User: The target is a CARD domain-containing protein from Mytilus: MLHTHQIQLQKNYMMFVHGVDCKTDIADHLYQSDVLSTDEKEEICNSALTELESNRILYHILFWKGEDAYTHLLEALKHGEYQDVATEMEKTELSDQEIQLCQIGKYNKV
The starting binder is a nanobody: QVQLVESGGGLVQAGGSLRLSCAASGSISNIRWHGWYRQAPGKQRELVAAIDSRGSIFYADSVKGRFTLSRDNAKNTVYLQMNSLKPEDTAVYYCNVLTKSLYWGQGTQVTVSS

Computed backbone of the complex, before any changes:
């Protein structure tokens, strides 16, 4: 995931993790888009996990995925009928300092 | 459709208190998230406090121990009790509600003078 996308996702972390149900259409779409492996989809969709636990696992997996992962996540949210969440996440602005750090590769979340 | 009405903002001296309300009305079912956010001039909007469908409550580090979120399920209303207010808490405060759709309130101004 690009550093700019990582910041956008992280700024929406609580709403995403606590408000979204990823176990169905979202996980299926991310698997079809080759963002999730078979093992990762099975881990996220484990029936023993709560929605919160599955969302935390998905967040950590996605954060380190390739450049297209955030775009696929936004598409998956739209397919899962979370269009407004996808729009809010996409509209999330970075500060001038955050943009500058991303351009020189210095931004890291501790 | 869900409609949100924020109230309780105003002008207060540093060290003072305010209580914000966010009342949700309309076709309310399955609230997954009820959050308070704030935006100061020239800054980005940030999460302040929120409650999920399980009743778990979350606070930003900058407000922990000073702000208390509570919910009245019968009224579909959340309250943000803001104590020990600082000038840095000056912002427009917004609430939102997530069902499948995300609804935003219009915002209420909080101004903390020194």
């Amino acid at each position: 995931m690009l550093h700019t996308h990582q910041i956008q996702l992280q700024k929406n972390y609580m709403m995403f993790v606590h408000g979204v149900d990823c176990k169905t259409d979202i996980a299926d779409h991310l698997y079809q888009s080759d963002v999730l492996s078979t093992d990762e989809k099975e881990e996220i969709c484990n029936s023993a996990l709560t929605e919160l636990e599955s969302n935390r696992i998905l967040y950590h997996i996605l954060f380190w995925k390739g450049e297209d992962a955030y775009t696929h996540l936004l598409e998956a949210l739209k397919h899962g009928e979370y269009q407004d969440v996808a729009t809010e996440m996409e509209k999330t602005e970075l500060s001038d300092q955050e943009i500058q750090l991303c351009q020189i590769g210095k931004y890291n979340k501790v | 459709q869900v409609q949100l009405v924020e109230s309780g903002g105003g002008l207060v001296q540093a060290g003072g208190s305010l209580r914000l309300s966010c009342a949700a009305s309309g076709s309310i079912s399955n609230i997954r998230w009820h959050g308070w956010y704030r935006q100061a001039p020239g800054k980005q909007r940030e999460l302040v406090a929120a409650i999920d469908s399980r009743g778990s409550i979350f606070y930003a580090d900058s407000v922990k121990g000073r702000f208390t979120l509570s919910r009245d399920n019968a009224k579909n209303t959340v309250y943000l009790q803001m104590n020990s207010l600082k000038p840095e808490d000056t912002a427009v405060y917004y609430c939102n509600v997530l069902t499948k759709s995300l609804y935003w309130g219009q915002g209420t101004q909080v101004t903390v003078s020194s």
How does it sit on the target?

Model: Its W33, L47, F58 and L102 cover the target's M14 and M15, while D52 hydrogen-bonds to the target's H18. Binder R32 and L98 lie against G19, and K100 reaches the target stretch from G80 to Y82. From the binder's framework, Q44 hydrogen-bonds to K11 and R45 pairs with E88. Numbering runs sequentially along each chain, without an antibody scheme. All structures and binding outcomes here are predicted, not measured.

User: Call the best design so far the template. Were it to carry T99F, how would it fare?

Model: Likely far worse. T99, in CDR3, only grazes the target's Y82, and with phenylalanine there no reliable pose emerges. The bulky ring may disturb the loop that presents the binder's L98 and K100.

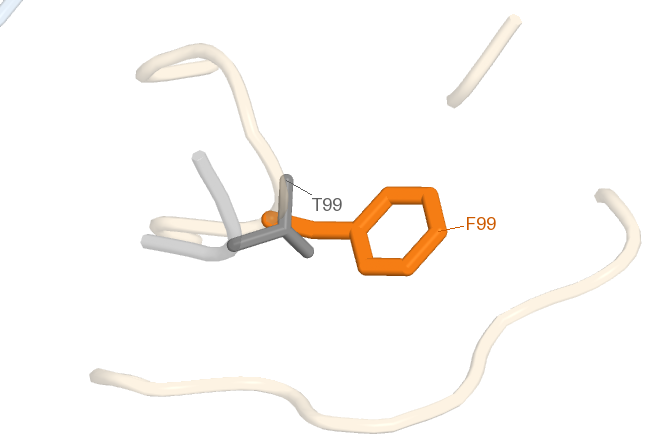
T99F, with no target residue near enough to draw; close-ups show old side chains in gray, new ones in orange and target residues in blue. Dashes in these pictures mark polar contacts in a single prediction; the text counts only contacts that most of the models share.

User: Following S56N, how does the binder compare with the template?

Model: It is predicted to bind comparably. S56 in CDR2 has no lasting contact, and asparagine merely brushes the target's L52, so this position appears peripheral. The template keeps serine.

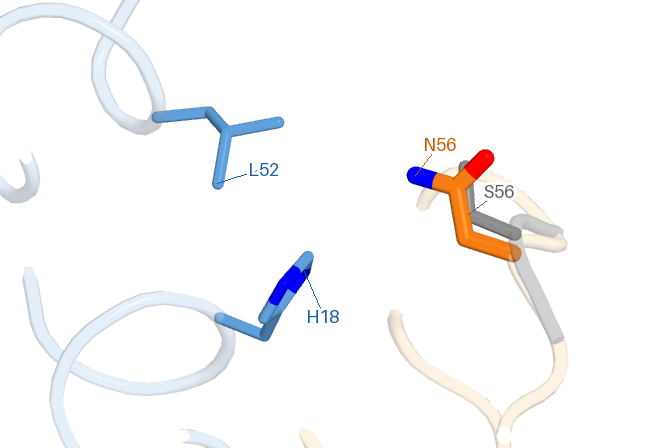
S56N with the target's H18 and L52.

User: Would trading the template for the F58N variant improve our hit?

Model: No, it is a predicted setback. The F58 ring in CDR2 rests on the target's M14 and H18, whereas the variant has no dependable placement. A small polar amide probably cannot replace that broad nonpolar surface.

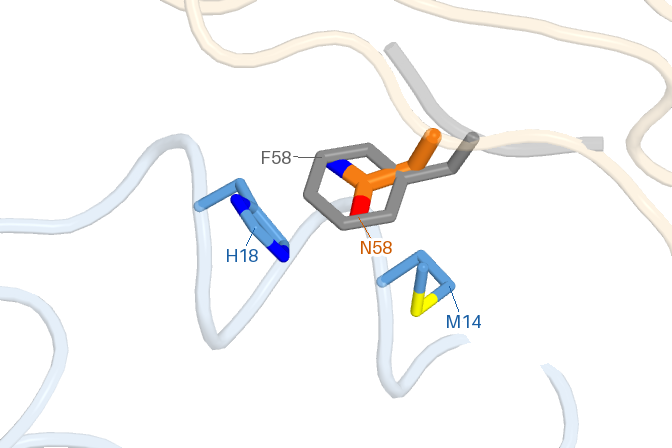
F58N with the target's M14 and H18.

User: If we introduce N30R+W33Y+K100R, should we expect an improvement?

Model: Yes, improvement is expected, and this becomes the template. In CDR1, previously idle position 30 gains a salt bridge to the target's E51, and Y33 keeps tryptophan's contacts with M14 and M15 while leaving H18. In CDR3, R100 retains the hydrogen bond to the target's G80 backbone and the packing on Y82. This variant alone cannot show which swap matters.

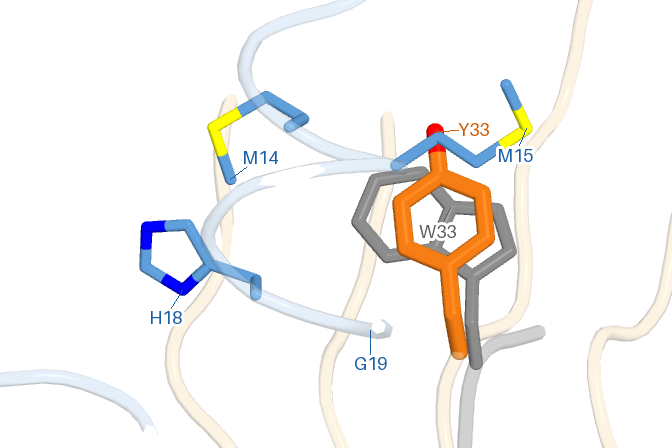
W33Y with the target's M14, M15, H18 and G19.

User: How does H34R change affinity?

Model: It probably raises it, and R34 joins the template. Neither histidine nor arginine touches the target steadily from this CDR1 position, so the contacts do not explain the gain.

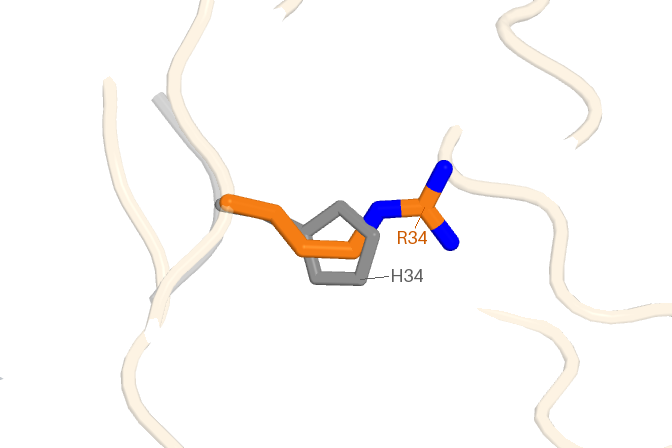
H34R, with no target residue close enough to be drawn.

User: How would the binder fare with R54E+L98E+T99L?

Model: Likely far worse, with no trustworthy pose. R54 in CDR2 sits near the target's R56, so reversing its charge could relieve repulsion. But L98E puts a carboxylate where leucine packs against the target's G19 and V85, a plausible penalty. T99L alters CDR3 too, so the cause stays uncertain.

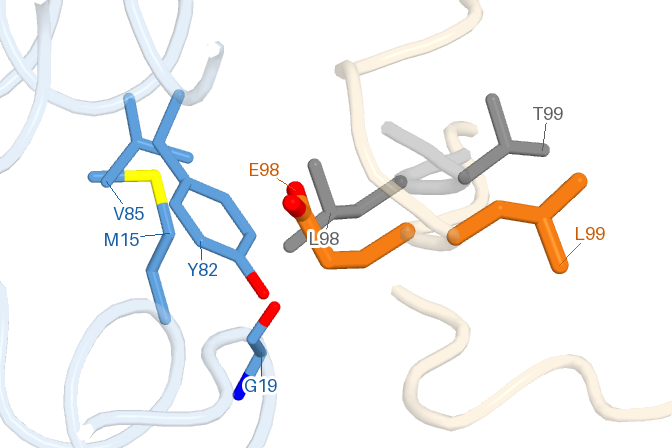
L98E and T99L with the target's M15, G19, Y82 and V85.

User: After R32N+D52E+T99P, how does it compare?

Model: It is predicted to bind far worse and finds no convincing position. In the template, R32 contacts the target's G19 and E51, and D52 hydrogen-bonds to H18. Asparagine removes a charge, glutamate lengthens the hydrogen-bonding side chain, and proline constrains CDR3. Any of these could contribute.

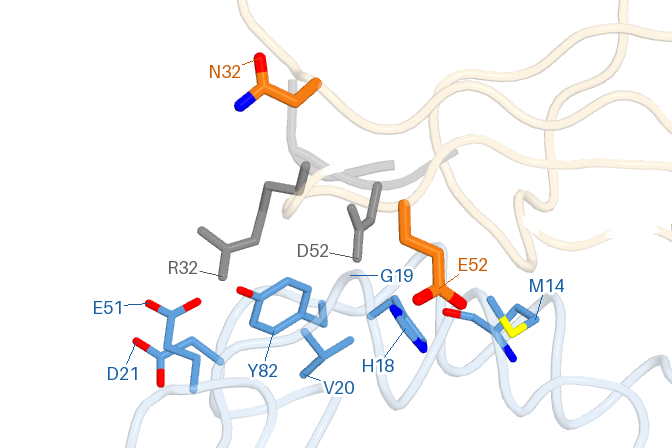
R32N and D52E laid onto the earlier pose, with target residues including H18, G19 and E51.

User: Would the Y33W variant be a step up from the template?

Model: No, the prediction is a large setback. Tryptophan still covers the target's M14 and M15 and regains H18, so touching more residues need not help. This lone reversal supports tyrosine's part in the earlier gain, perhaps because its smaller ring fits the space better.

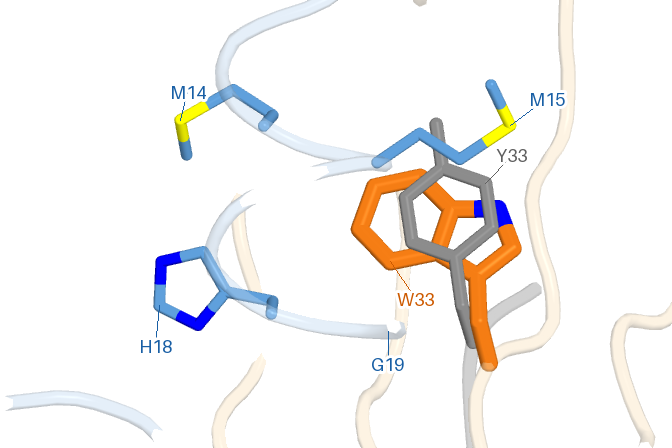
Y33W with the target's M14, M15, H18 and G19.

User: Should we expect R32S to improve the binder?

Model: Yes, a gain is expected, and S32 enters the template. Serine gives up arginine's salt bridge with the target's E51 but keeps the packing on G19 and the hydrogen bond to its backbone. Glycine leaves the backbone exposed, and a compact partner may settle against it more easily.

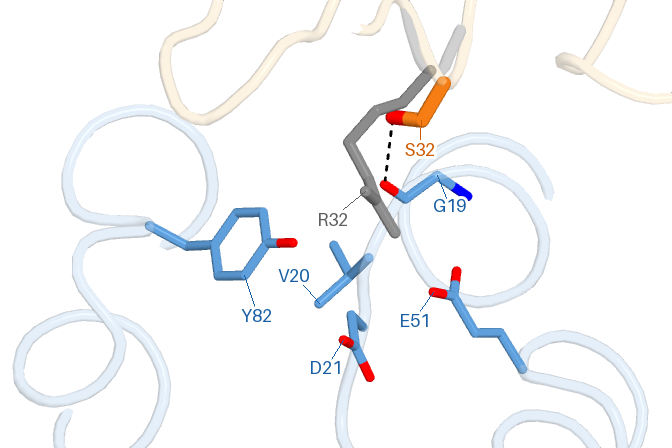
R32S with the target's G19, V20, D21, E51 and Y82.

User: What does Y33K do to affinity?

Model: It probably lowers it sharply, and the pose becomes uncertain. Y33 lies on the target's M14 and M15, and methionines pack well against aromatic rings. A flexible, charged lysine seems a poor substitute.

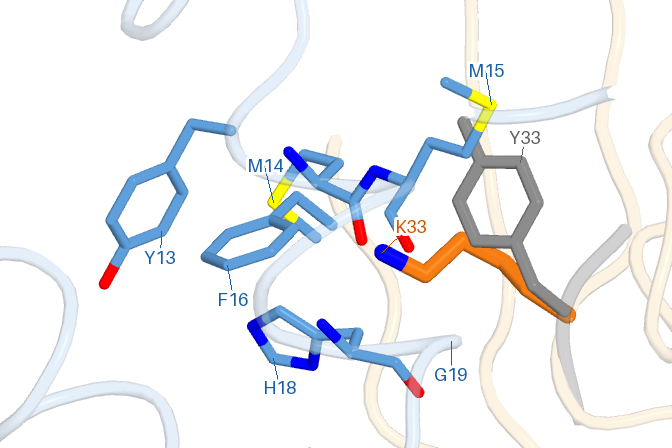
Y33K laid onto the earlier pose, with target residues including M14, M15 and H18.

User: Were the binder to carry S32N+Y33R+D52Q, how would it do?

Model: Likely far worse, without a settled binding mode. The swaps alter the binder's contacts with G19, the methionine pair and H18 all at once. Arginine at 33 may share lysine's problem, though its effect is not isolated.

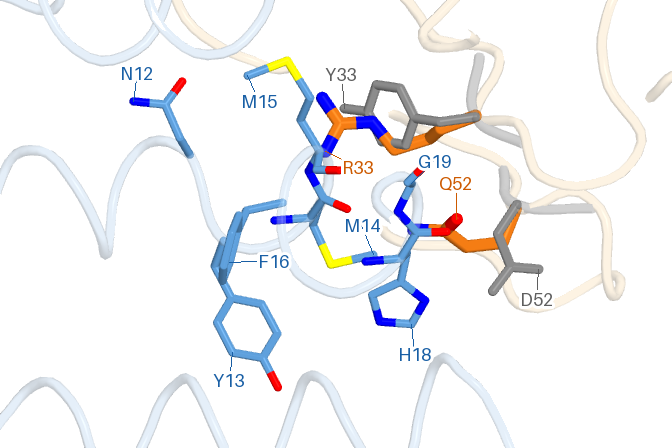
D52Q and Y33R laid onto the earlier pose, with target residues including M14, M15 and H18.

User: Following S32K+Y33F+F58Y, how does binding compare?

Model: It is predicted to be far weaker. K32 still touches the target's G19 but trades the hydrogen bond to that backbone for one to Y82. F33 and Y58 keep their predecessors' methionine contacts. The lost backbone bond could matter, as could removing one ring's hydroxyl or adding the other's.

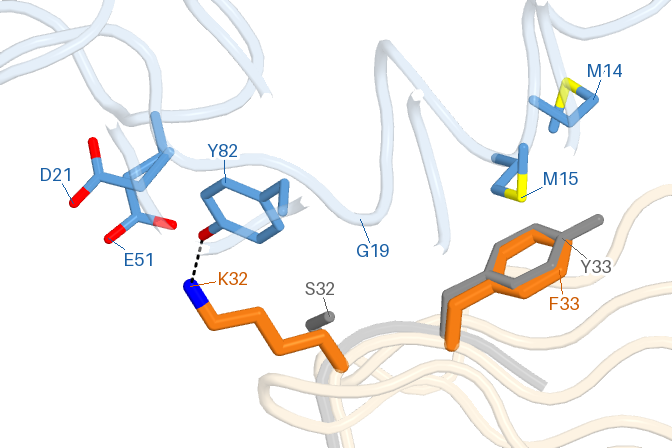
Y33F and S32K with target residues including M14, M15, G19 and Y82.

User: Would moving to S32T+L98I+S101G improve our hit?

Model: No, a major setback is predicted. T32 preserves the contacts with the target's G19, but I98 loses V85, and G101 loses serine's faint touch on D84. Binder R100 gains a salt bridge with E81 while leaving Y82, and L102 picks up V85 but drops its backbone hydrogen bond to D84. This suggests CDR3 shifts unfavorably, though no single swap can be blamed.

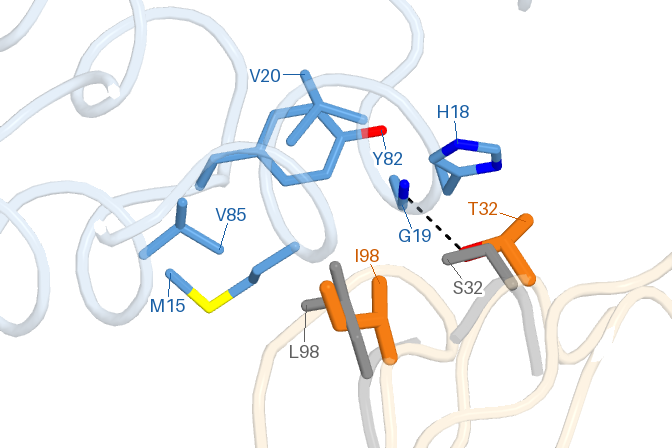
L98I and S32T with target residues including G19, Y82 and V85.

User: If we introduce S32T+R100Y+S101K, should we expect better binding?

Model: No, expect a decline. T32 and K101 make much the same contacts as the serines. Y100 stays on the target's Y82 but loses E81 and the hydrogen bond to G80's backbone. Elsewhere, binder A50 meets M14, and Q44 loses its bond to K11. The missing hydrogen bonds are plausible causes.

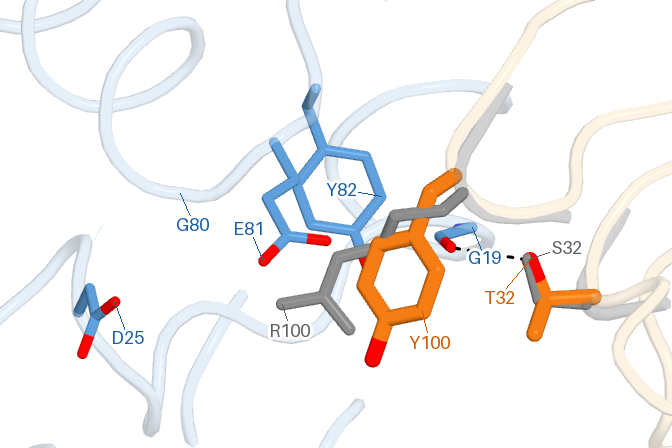
R100Y and S32T with target residues including G19, G80, E81 and Y82.

User: How does Y33F+F58Y+L98I affect affinity?

Model: It probably lowers it greatly, leaving no credible pose. These conservative swaps all alter side chains that pack on the target's M14, M15, G19 or V85. Each also appears in an earlier losing combination, hinting that exact shape matters without identifying a culprit.

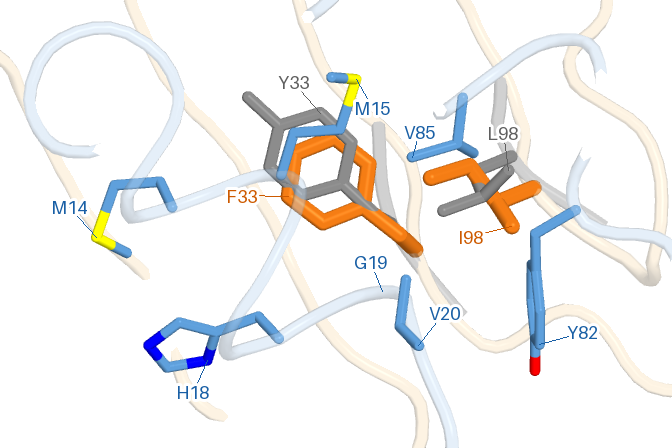
Y33F and L98I with target residues including M14, M15, G19 and V85.

User: How would the binder fare carrying Y33V?

Model: Likely far worse, with its placement unresolved. Valine is nonpolar but probably too short to cover the target's M14 and M15 as tyrosine does. Hydrophobicity alone does not seem sufficient.

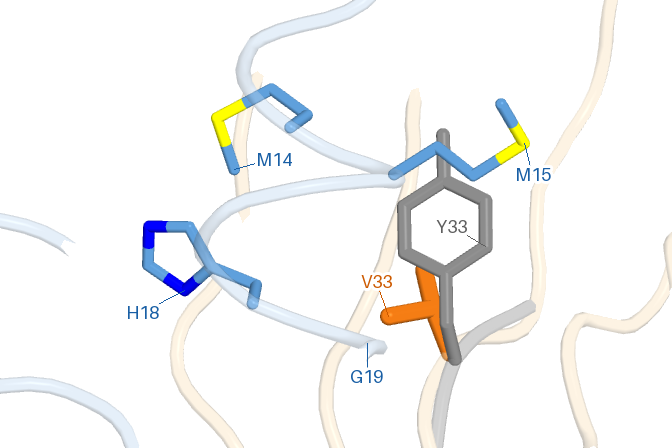
Y33V laid onto the earlier pose, with the target's M14, M15, H18 and G19.

User: With L102R, how does it compare with the template?

Model: It is predicted to bind far worse, and no clear pose remains. L102 in CDR3 packs against the target's M15, D84 and E88, and its backbone hydrogen-bonds to D84. Although two of those neighbors are acidic, the site apparently favors leucine's nonpolar fit over a positive charge.

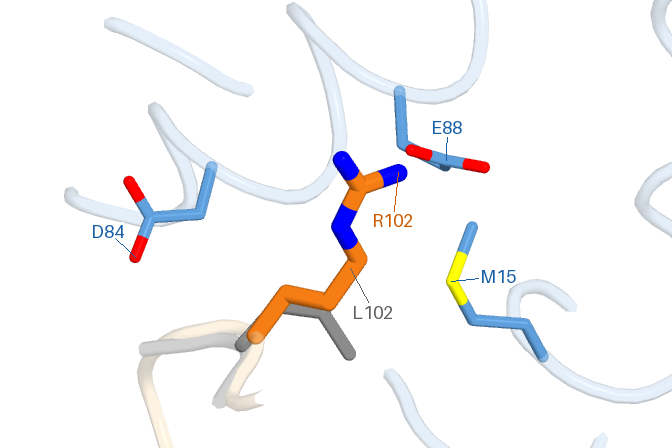
L102R laid onto the earlier pose, with the target's M15, D84 and E88.

User: Would S32R+F58P+S101I be an upgrade?

Model: No, it is a severe predicted setback, with no firm docking position. It undoes the favorable serine beside the target's G19, removes the ring on M14, and adds bulk near D84. Proline may also distort the binder's backbone, so several causes are possible.

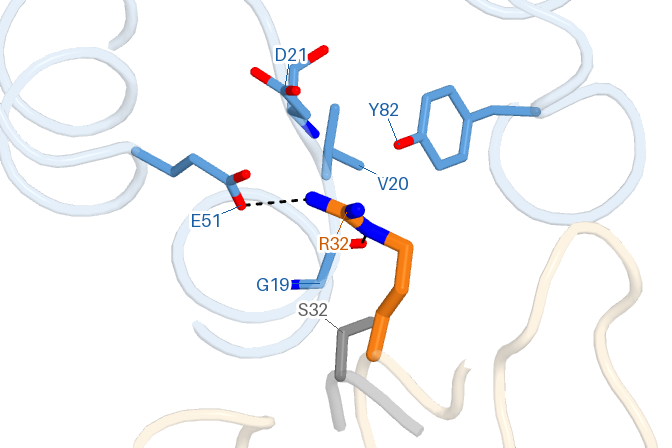
S32R with the target's G19, V20, D21, E51 and Y82.

User: Should we expect improvement from Y33Q+R54K+R100S?

Model: No, expect a steep decline and an ill-defined pose. Glutamine removes the ring on the target's methionines, and serine probably cannot match arginine's reach to G80, E81 and Y82. R54 only skims the target's L52, so that swap seems less suspect, but it is not tested alone.

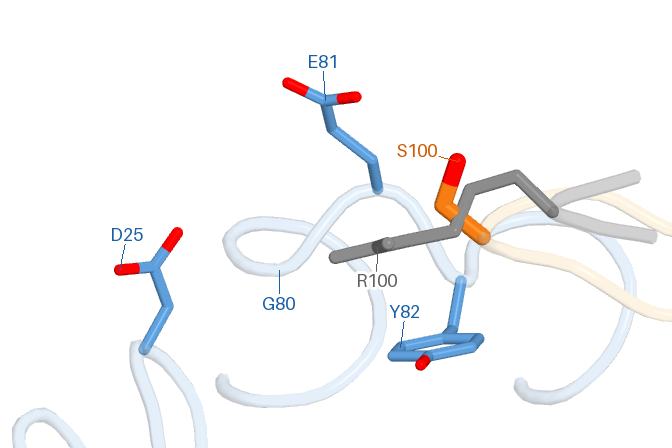
R100S laid onto the earlier pose, with the target's D25, G80, E81 and Y82.

User: Which design comes out best overall?

Model: The one carrying N30R+R32S+W33Y+H34R+K100R, which has a confidently modelled interface and is predicted to bind far better than the start: QVQLVESGGGLVQAGGSLRLSCAASGSISRISYRGWYRQAPGKQRELVAAIDSRGSIFYADSVKGRFTLSRDNAKNTVYLQMNSLKPEDTAVYYCNVLTRSLYWGQGTQVTVSS

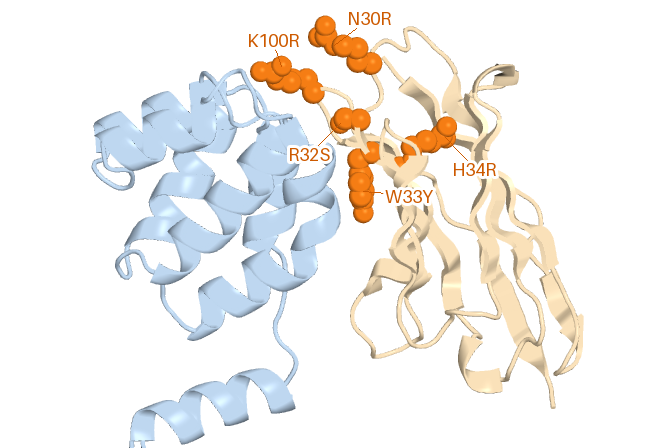
The whole final complex, with the target pale blue, the binder pale orange and side chains that differ from the start as orange spheres.

User: So what does this target want from a binder?

Model: The predictions favor well-fitted nonpolar cover for its helical M14, M15, G19 and V85. On the binder, that means tyrosine at 33, phenylalanine at 58 and leucines at 47, 98 and 102. Single swaps support 33, 58 and 102 most directly, and at 33, tryptophan, lysine and valine all fare far worse.

Around that patch, the favored design places hydrogen bonds: a small S32 to the target's G19 backbone, D52 to H18, and a long R100 to the G80 backbone. Framework Q44 and R45 supply polar contacts with K11 and E88, though neither is varied. R34 helps for unexplained reasons, and R30 is carried along without its salt bridge persisting in the final model.

The predictions argue against charge at binder positions 33 and 102, losing the ring at 58, and a bulky ring at 99. They also caution against chasing salt bridges or extra contacts, since this target appears to reward fit more.